# Stepwise mutation of a minibinder against a DUF2730 family protein

The target was a DUF2730 family protein from Hyphomicrobiales.

Target sequence: MDPQFFKDWGGIIATFISIGSVIYAWLTAGSRANTEALGKLTGRIDEMEAGLLEMKAEIKHLPDEKALTQLKLELAEMRGVFGRMEENISSMSRTVHRVEEYLLKKGTN

Starting binder sequence: LEKLIRQMKKAYDGFEEVEEILEDLYEQVEAAPANGDAEEKKELLESLETNIKAAKKNKKTLSKHVKSLEKYL

Here is the predicted structure of the unmutated complex.
């Protein structure tokens, strides 16, 4: 296997890195993240799905198709994982806001 | 691939921090007096517990996939 295989997957992997950065920034910003950050994450996931389909067409020429198929299945599974994480982050943000309001009410008493 | 793995490890750390924050908030809400709003307090505690479990599950899932992806390096 030559280095060209890693170069071709590098563009798709960079897209996944962008998704991880958005999640990390949202968590560290203390819930200043909003629907814009979550919408951007969803859009990036859709782009990764399209990129995987394009790579499927290119992979037909590789002699080690089984290994590439396994990686492709793993990345497709991770799409579902990231979707669930996005939903969890939204729930956490709402809960944090409600708790902050609740505690402020109690603390002023 | 290596960049993706690095970012997933950073996400793992992010959920670990969120878990700690949520546990602290759970304790603060639990200690607060429930005068006239016991139902709201109960709902908040349940939401916090669910979110804490989700953070723990996300950490476990991220760790599992990091291990799996590292096999392609």
């Amino acid at each position: 296997m030559d280095p060209q295989f890693f170069k071709d997957w590098g563009g798709i992997i960079a897209t996944f890195i962008s998704i991880g950065s958005v999640i990390y920034a949202w968590l560290t910003a203390g819930s200043r993240a909003n629907t814009e950050a979550l919408g951007k994450l969803t859009g990036r996931i859709d782009e990764m799905e399209a990129g995987l389909l394009e790579m499927k067409a290119e992979i037909k020429h590789l002699p080690d198709e089984k290994a590439l198929t396994q990686l492709k299945l793993e990345l497709a599974e991770m799409r579902g994982v990231f979707g669930r994480m996005e939903e969890n982050i939204s729930s956490m943000s709402r809960t944090v806001h409600r708790v902050e309001e609740y505690l402020l009410k109690k603390g002023t008493n | 691939l290596e960049k993706l793995i690095r970012q997933m490890k950073k996400a793992y750390d992010g959920f670990e921090e969120v878990e700690e924050i949520l546990e602290d908030l759970y304790e603060q809400v639990e200690a607060a007096p429930a005068n006239g709003d016991a139902e709201e307090k109960k709902e908040l505690l349940e939401s916090l517990e669910t979110n804490i479990k989700a953070a723990k599950k996300n950490k476990k899932t991220l760790s599992k996939h990091v291990k799996s992806l590292e096999k392609y390096l």

All structures and binding effects described here were predicted from computer-built interfaces, not measured.

## Step 1: L1W + E40M + S47Q + H65N

In the starting binder, Leu1 had no stable contact, while Glu40 lay against target Tyr102 and formed a salt bridge with Lys105. Binder Ser47 touched target Thr95, and binder His65 hydrogen-bonded to target Glu74 while resting on Glu77 and Met78.

The four mutations were predicted to weaken binding, so the starting design remained the baseline. The variant could not be placed reliably on the target. Losing the charge at position 40 or the ring at 65 may have contributed.

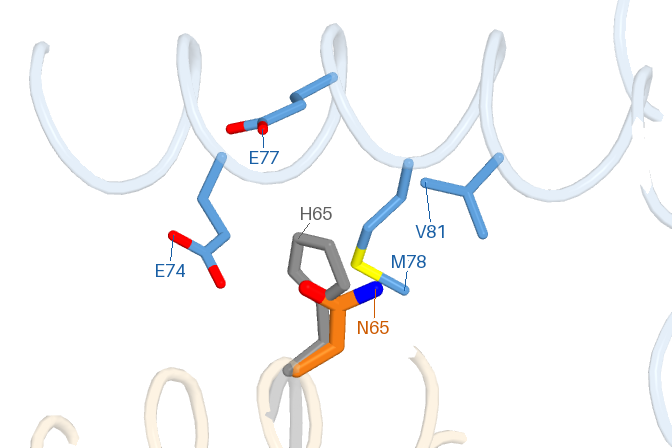
H65N near target Glu74, Glu77, Met78 and Val81, overlaid on the earlier pose, with the old side chain gray, the new one orange and target residues blue. Each close-up shows one of several predicted models, with close polar atoms joined by dashes; the discussion ignores those that don't recur across predictions.

## Step 2: A34Y + D37L + N58M + L62Y

In the binder's loop, Ala34 grazed target Lys106, and Asp37 paired with that lysine and touched Tyr102. Binder Asn58 and Leu62 both met target Met85, with the asparagine also hydrogen-bonding to target Asn88.

Predicted affinity fell, and the set was discarded. No trustworthy complex emerged, but leucine and methionine side chains cannot supply the salt bridge and hydrogen bond they replaced, which offered one possible explanation.

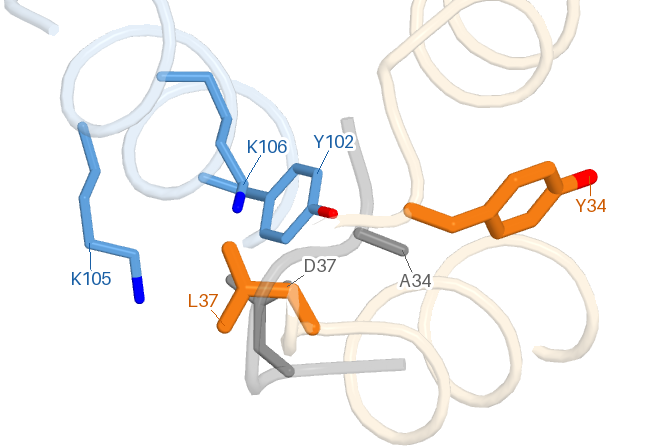
D37L and A34Y, overlaid on the earlier pose, near target Tyr102, Lys105 and Lys106.

## Step 3: L44Y + H65Q

Binder Leu44 nestled among target Arg98, Val99 and Tyr102, and binder His65 faced target Glu74, Glu77 and Met78.

This pair was predicted to weaken binding and was dropped. The binding mode became uncertain. Tyrosine may have been too bulky for the leucine's niche, although the histidine replacement could equally have been responsible.

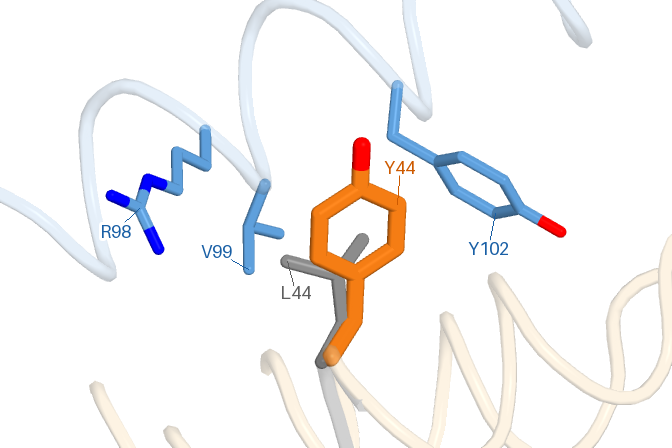
L44Y, overlaid on the earlier pose, among target Arg98, Val99 and Tyr102.

## Step 4: K3L + L25R + D37N + L69K

Binder Lys3 had no lasting partner. Binder Leu25 rested on target Val99, Asp37 engaged target Tyr102 and Lys106, and Leu69 lay against target Glu74 and Met78.

The baseline stood, because predicted affinity fell. Without a dependable model of the complex, the cause stayed open. The set both neutralized a salt-bridging aspartate and put positive charges where leucines had met nonpolar side chains.

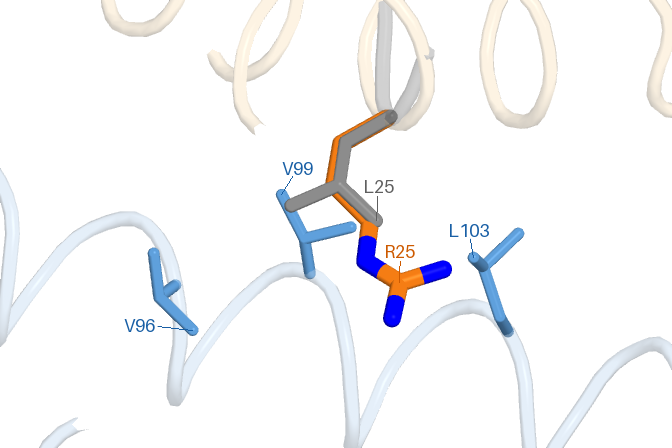
L25R, overlaid on the earlier pose, near target Val96, Val99 and Leu103.

## Step 5: Q7E + K41F

Binder Gln7 made no consistent contact, whereas binder Lys41 leaned on target Tyr102.

Binding was predicted to weaken, and neither mutation was kept. The variant found no convincing position on the target. Phenylalanine might seem a natural neighbor for tyrosine, and the contacts did not explain the loss.

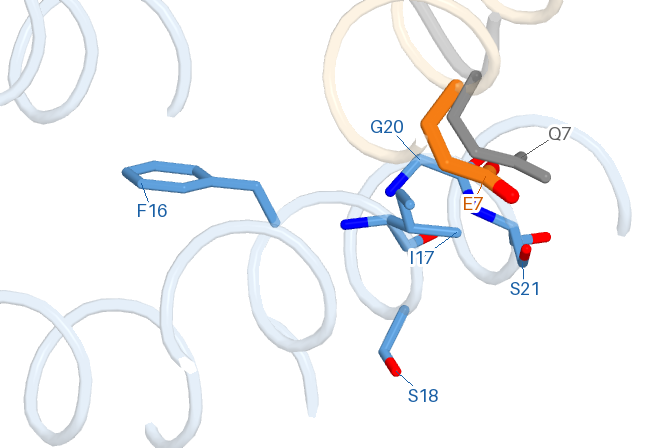
Q7E, overlaid on the earlier pose, with target Phe16, Ile17, Ser18, Gly20 and Ser21.

## Step 6: L1M + N35D

Leu1, at the binder's amino terminus, had no regular partner, and Asn35 in its loop only brushed target Lys106.

Predicted affinity rose, making this variant the baseline. Binder Met1 now reached target Leu71, while Asp35 still hardly met Lys106. The binder also shifted, bringing its Lys3 against target Glu58 and its Leu4 and Gln7 against target Met55. Closer engagement of the first helix probably helped, though neither mutation could be credited alone.

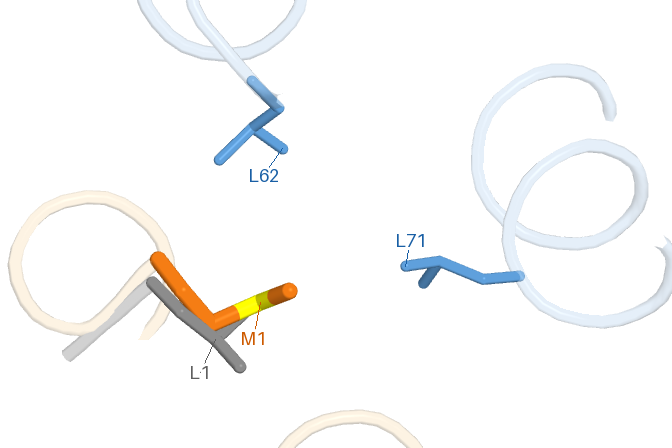
L1M near target Leu62 and Leu71, with the old binder overlaid on the new pose.

## Step 7: I21N

Ile21, in the binder's first helix, lay against target Lys40 and Leu41.

The mutation was predicted to strengthen binding and was carried forward. Asn21 made no persistent contact with the target, so the contacts did not account for the gain. A smaller, unbranched β-carbon environment may have let the neighboring helices settle more comfortably.

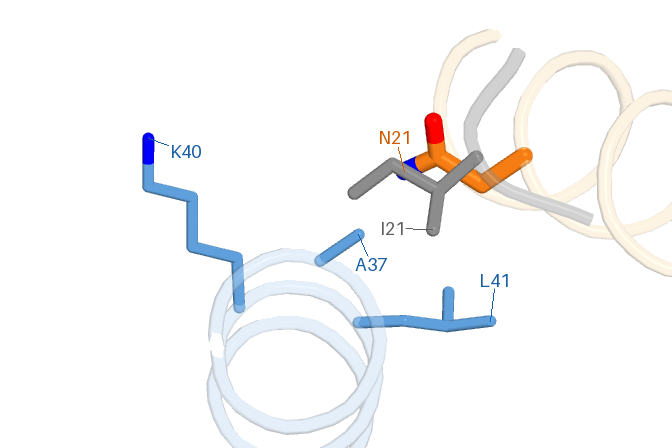
I21N near target Ala37, Lys40 and Leu41.

## Step 8: L4K + L25I

In the baseline model, binder Leu4 lightly touched target Leu75 and Met78, and binder Leu25 rested on target Val99.

Predicted affinity fell sharply, and the pair was rejected. Binder Lys4 only skimmed target Met48, while Ile25 kept the contact with Val99. These modest differences did not explain so large a drop. A charge in methionine-rich surroundings was one plausible cost, and isoleucine's branching, which suits helices less well than leucine's, was another.

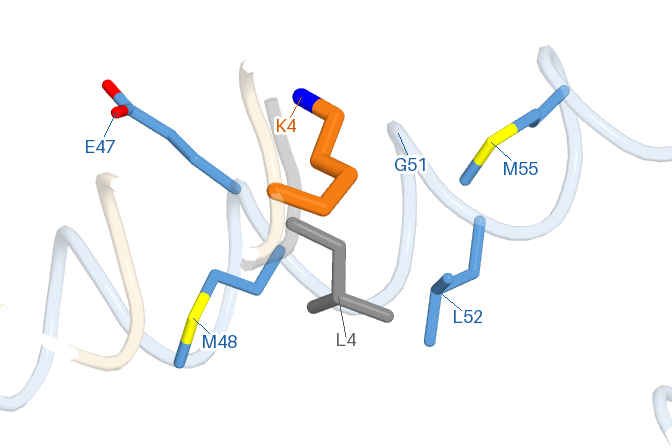
L4K near target Glu47, Met48, Gly51, Leu52 and Met55, with the old binder overlaid on the new pose.

## Step 9: K10R + S47A

Lys10 in the binder's first helix had no steady partner, and Ser47 in its second touched target Thr95.

Together the mutations were predicted to strengthen binding, and both entered the baseline. Binder Arg10 formed a hydrogen bond involving backbone with target Arg44. Binder Ala47 drew back to a marginal contact with Thr95, and binder His65 lost touch with target Glu77. The new bond, alanine's strong helix preference, or both could have produced the gain.

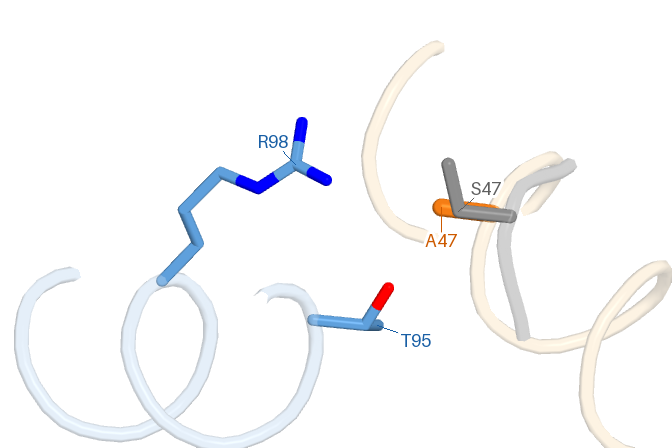
S47A near target Thr95 and Arg98.

## Step 10: Q7R + F15K + E17K + L48I

Binder Gln7 grazed target Glu54, and binder Glu17 had no stable contact. Binder Phe15 covered target Met85, Ile89 and Met92, while binder Leu48 spanned target Thr95 and Val99.

The set lowered predicted affinity and was not retained. Binder Arg7 and Lys17 found no firm partners, Lys15 kept only Met85, and Ile48 kept only Val99. The binder shifted, trading several contacts elsewhere. Replacing an aromatic ring with a charge on a hydrophobic patch was a likely cost, though it was not tested separately.

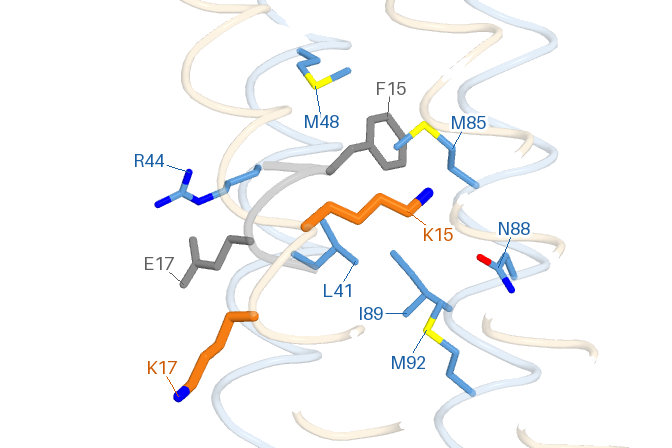
F15K and E17K with target Leu41, Arg44, Met48, Met85, Asn88, Ile89 and Met92.

## Step 11: L25N

Binder Leu25 sat against target Val96 and Val99.

Predicted affinity was essentially unchanged, and the baseline kept its leucine. Asn25 still touched Val99 and hydrogen-bonded to target Asn34. Elsewhere, binder Met1 and Gln7 gained contacts, while binder Phe15 lost target Met92. The new polar interaction may have roughly repaid the lost hydrophobic packing.

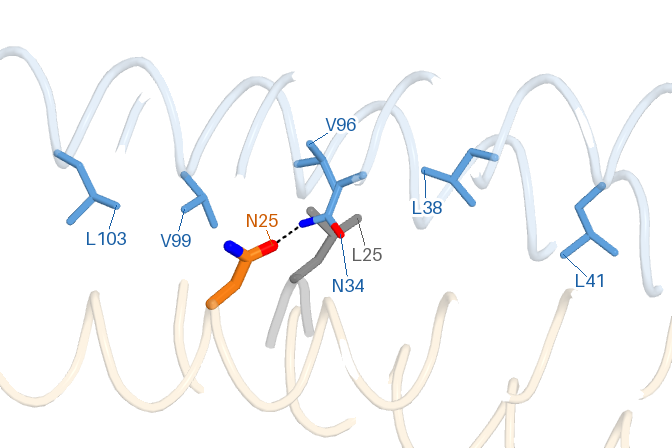
L25N with target Asn34, Leu38, Leu41, Val96, Val99 and Leu103.

## Step 12: D37E + E46D

Binder Asp37 touched and hydrogen-bonded to target Tyr102 and formed a salt bridge with Lys106. Binder Glu46 had no regular contact.

These charge-preserving mutations were predicted to weaken binding and were set aside. Binder Glu37 paired with both target Lys105 and Lys106 but lost Tyr102, while Asp46 remained unengaged. Despite small gains elsewhere, the shorter acid may have fitted the tyrosine better. Aspartate at 46 may also have destabilized the binder's second helix.

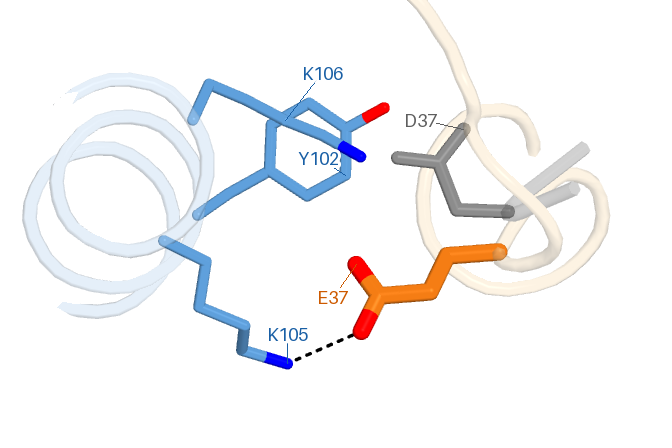
D37E near target Tyr102, Lys105 and Lys106.

## Step 13: M8W

Met8, in the binder's first helix, fitted against target Met78 and Phe82.

With tryptophan there, predicted affinity fell, so the baseline was unchanged. Trp8 kept both contacts and added target Met48 and Val81, and binder Met1, Leu4 and Gln7 gained partners too. Binder Thr61, however, lost target Met85. The rigid indole may have crowded the site enough to outweigh the extra contacts.

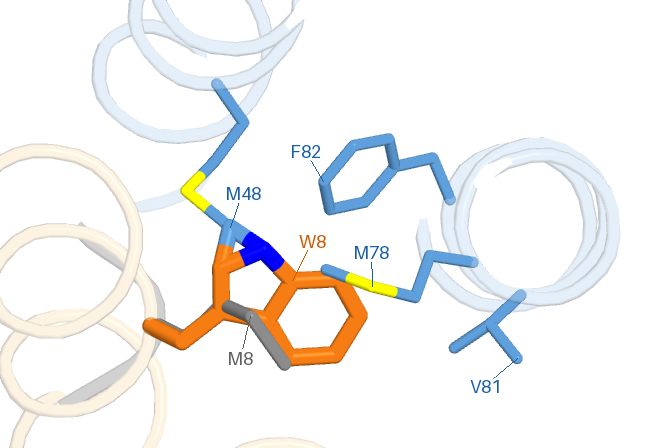
M8W among target Met48, Met78, Val81 and Phe82, with the old binder overlaid on the new pose.

## Step 14: M8L + A11G + L25N + Q28Y

All four sites lay in the binder's first helix. Met8 touched target Met78 and Phe82, Ala11 brushed target Met48, Leu25 met target Val96 and Val99, and Gln28 leaned on target Trp26.

The combination was predicted to strengthen binding and became the baseline. Binder Leu8 added target Met48 to its partners, and Gly11 lay lightly against target Leu41, Arg44 and Met48. Binder Asn25 again bonded to target Asn34, while Tyr28 hydrogen-bonded to target Trp26 and packed against both it and Leu103. Smaller contacts came and went elsewhere.

Because L25N alone had been neutral, the gain probably required at least one of the other mutations. A compact fit at positions 8 and 11 and a broader aromatic contact at 28 were both plausible contributors.

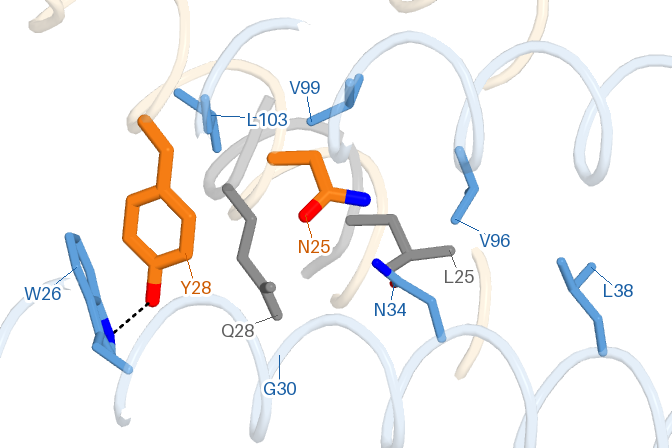
L25N and Q28Y with target Trp26, Gly30, Asn34, Leu38, Val96, Val99 and Leu103.

## Step 15: H65F

His65, in the binder's second helix, hydrogen-bonded to target Glu74 and rested on Glu77 and Met78.

Predicted affinity held about level, and the baseline retained histidine. Phe65 gave up the hydrogen bond, kept the other two contacts and reached target Val81. Extra nonpolar packing seemed to offset the missing bond.

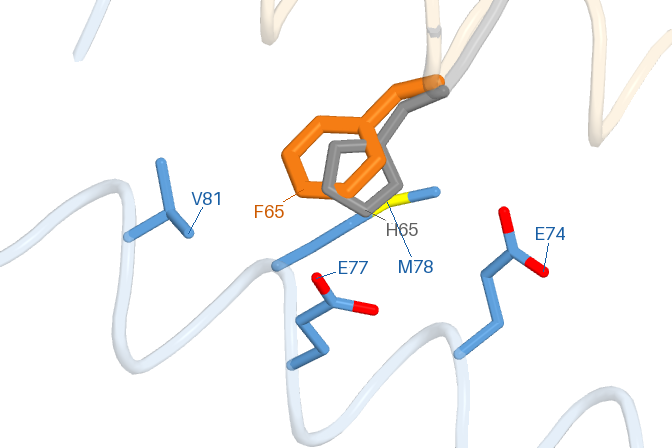
H65F near target Glu74, Glu77, Met78 and Val81.

## Step 16: E43S + H65F

Binder Glu43 made only glancing contact with target Arg98, and binder His65 engaged target Glu74, Glu77 and Met78.

The pair made no appreciable difference to predicted affinity and was not adopted. Binder Ser43 hydrogen-bonded to Arg98, Phe65 packed as in the previous step, and binder Met1 lost target Leu71. Since H65F alone was also neutral, the serine's bond apparently added little, perhaps because it replaced a favorable charge near the arginine.

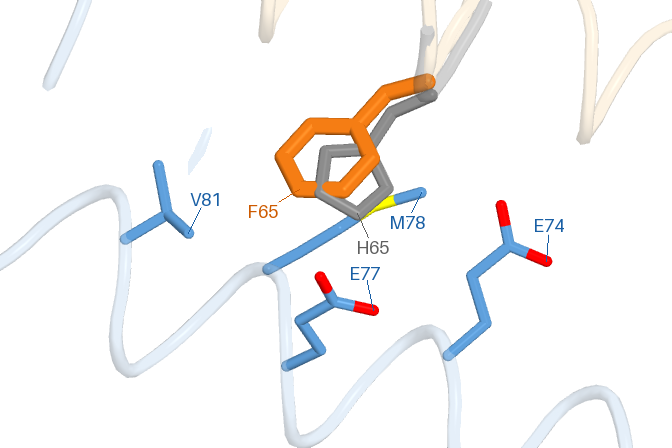
H65F with target Glu74, Glu77, Met78 and Val81.

## What the predictions favored

The best design came from step 14 and carried L1M + M8L + K10R + A11G + I21N + L25N + Q28Y + N35D + S47A. Its modelled interface was confident, and its predicted affinity was far above that of the starting design.

Final binder sequence: MEKLIRQLKRGYDGFEEVEENLEDNYEYVEAAPADGDAEEKKELLEALETNIKAAKKNKKTLSKHVKSLEKYL

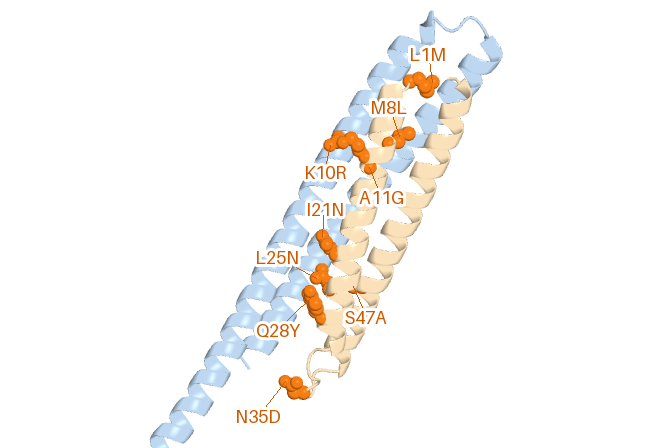
The final complex, with the target pale blue, the binder pale orange and side chains that differ from the start as orange spheres.

The predictions favored a long hydrophobic seam running along both binder helices. Binder Met1, Leu4 and Leu8 covered a patch including target Met48, Met55, Leu71, Met78 and Phe82. Binder Phe15 and Leu62 met target Met85, while binder Val29, Leu44 and Leu48 gathered around target Val99. Position 28 accommodated an aromatic side chain beside target Trp26 and Leu103.

Polar partners lined this seam. Binder Asp37 and Glu40 supplied acids for target Lys106 and Lys105, and binder Lys3, Arg10 and Glu17 paired with target Glu54, Glu47 and Lys40, respectively. Binder Asn51 hydrogen-bonded to target Ser91 and Thr95, and binder Asn58 to target Asn88. Position 21 favored asparagine over isoleucine, whereas 25 accepted leucine or asparagine, and 65 histidine or phenylalanine.

The predictions disfavored tryptophan at binder position 8. They also argued against positive charges at the nonpolar sites 4, 15, 25 and 69, and against replacing Asp37, although those changes were only tested alongside others. Across this surface, side chains of fitting size and chemistry appeared to matter more than additional contacts.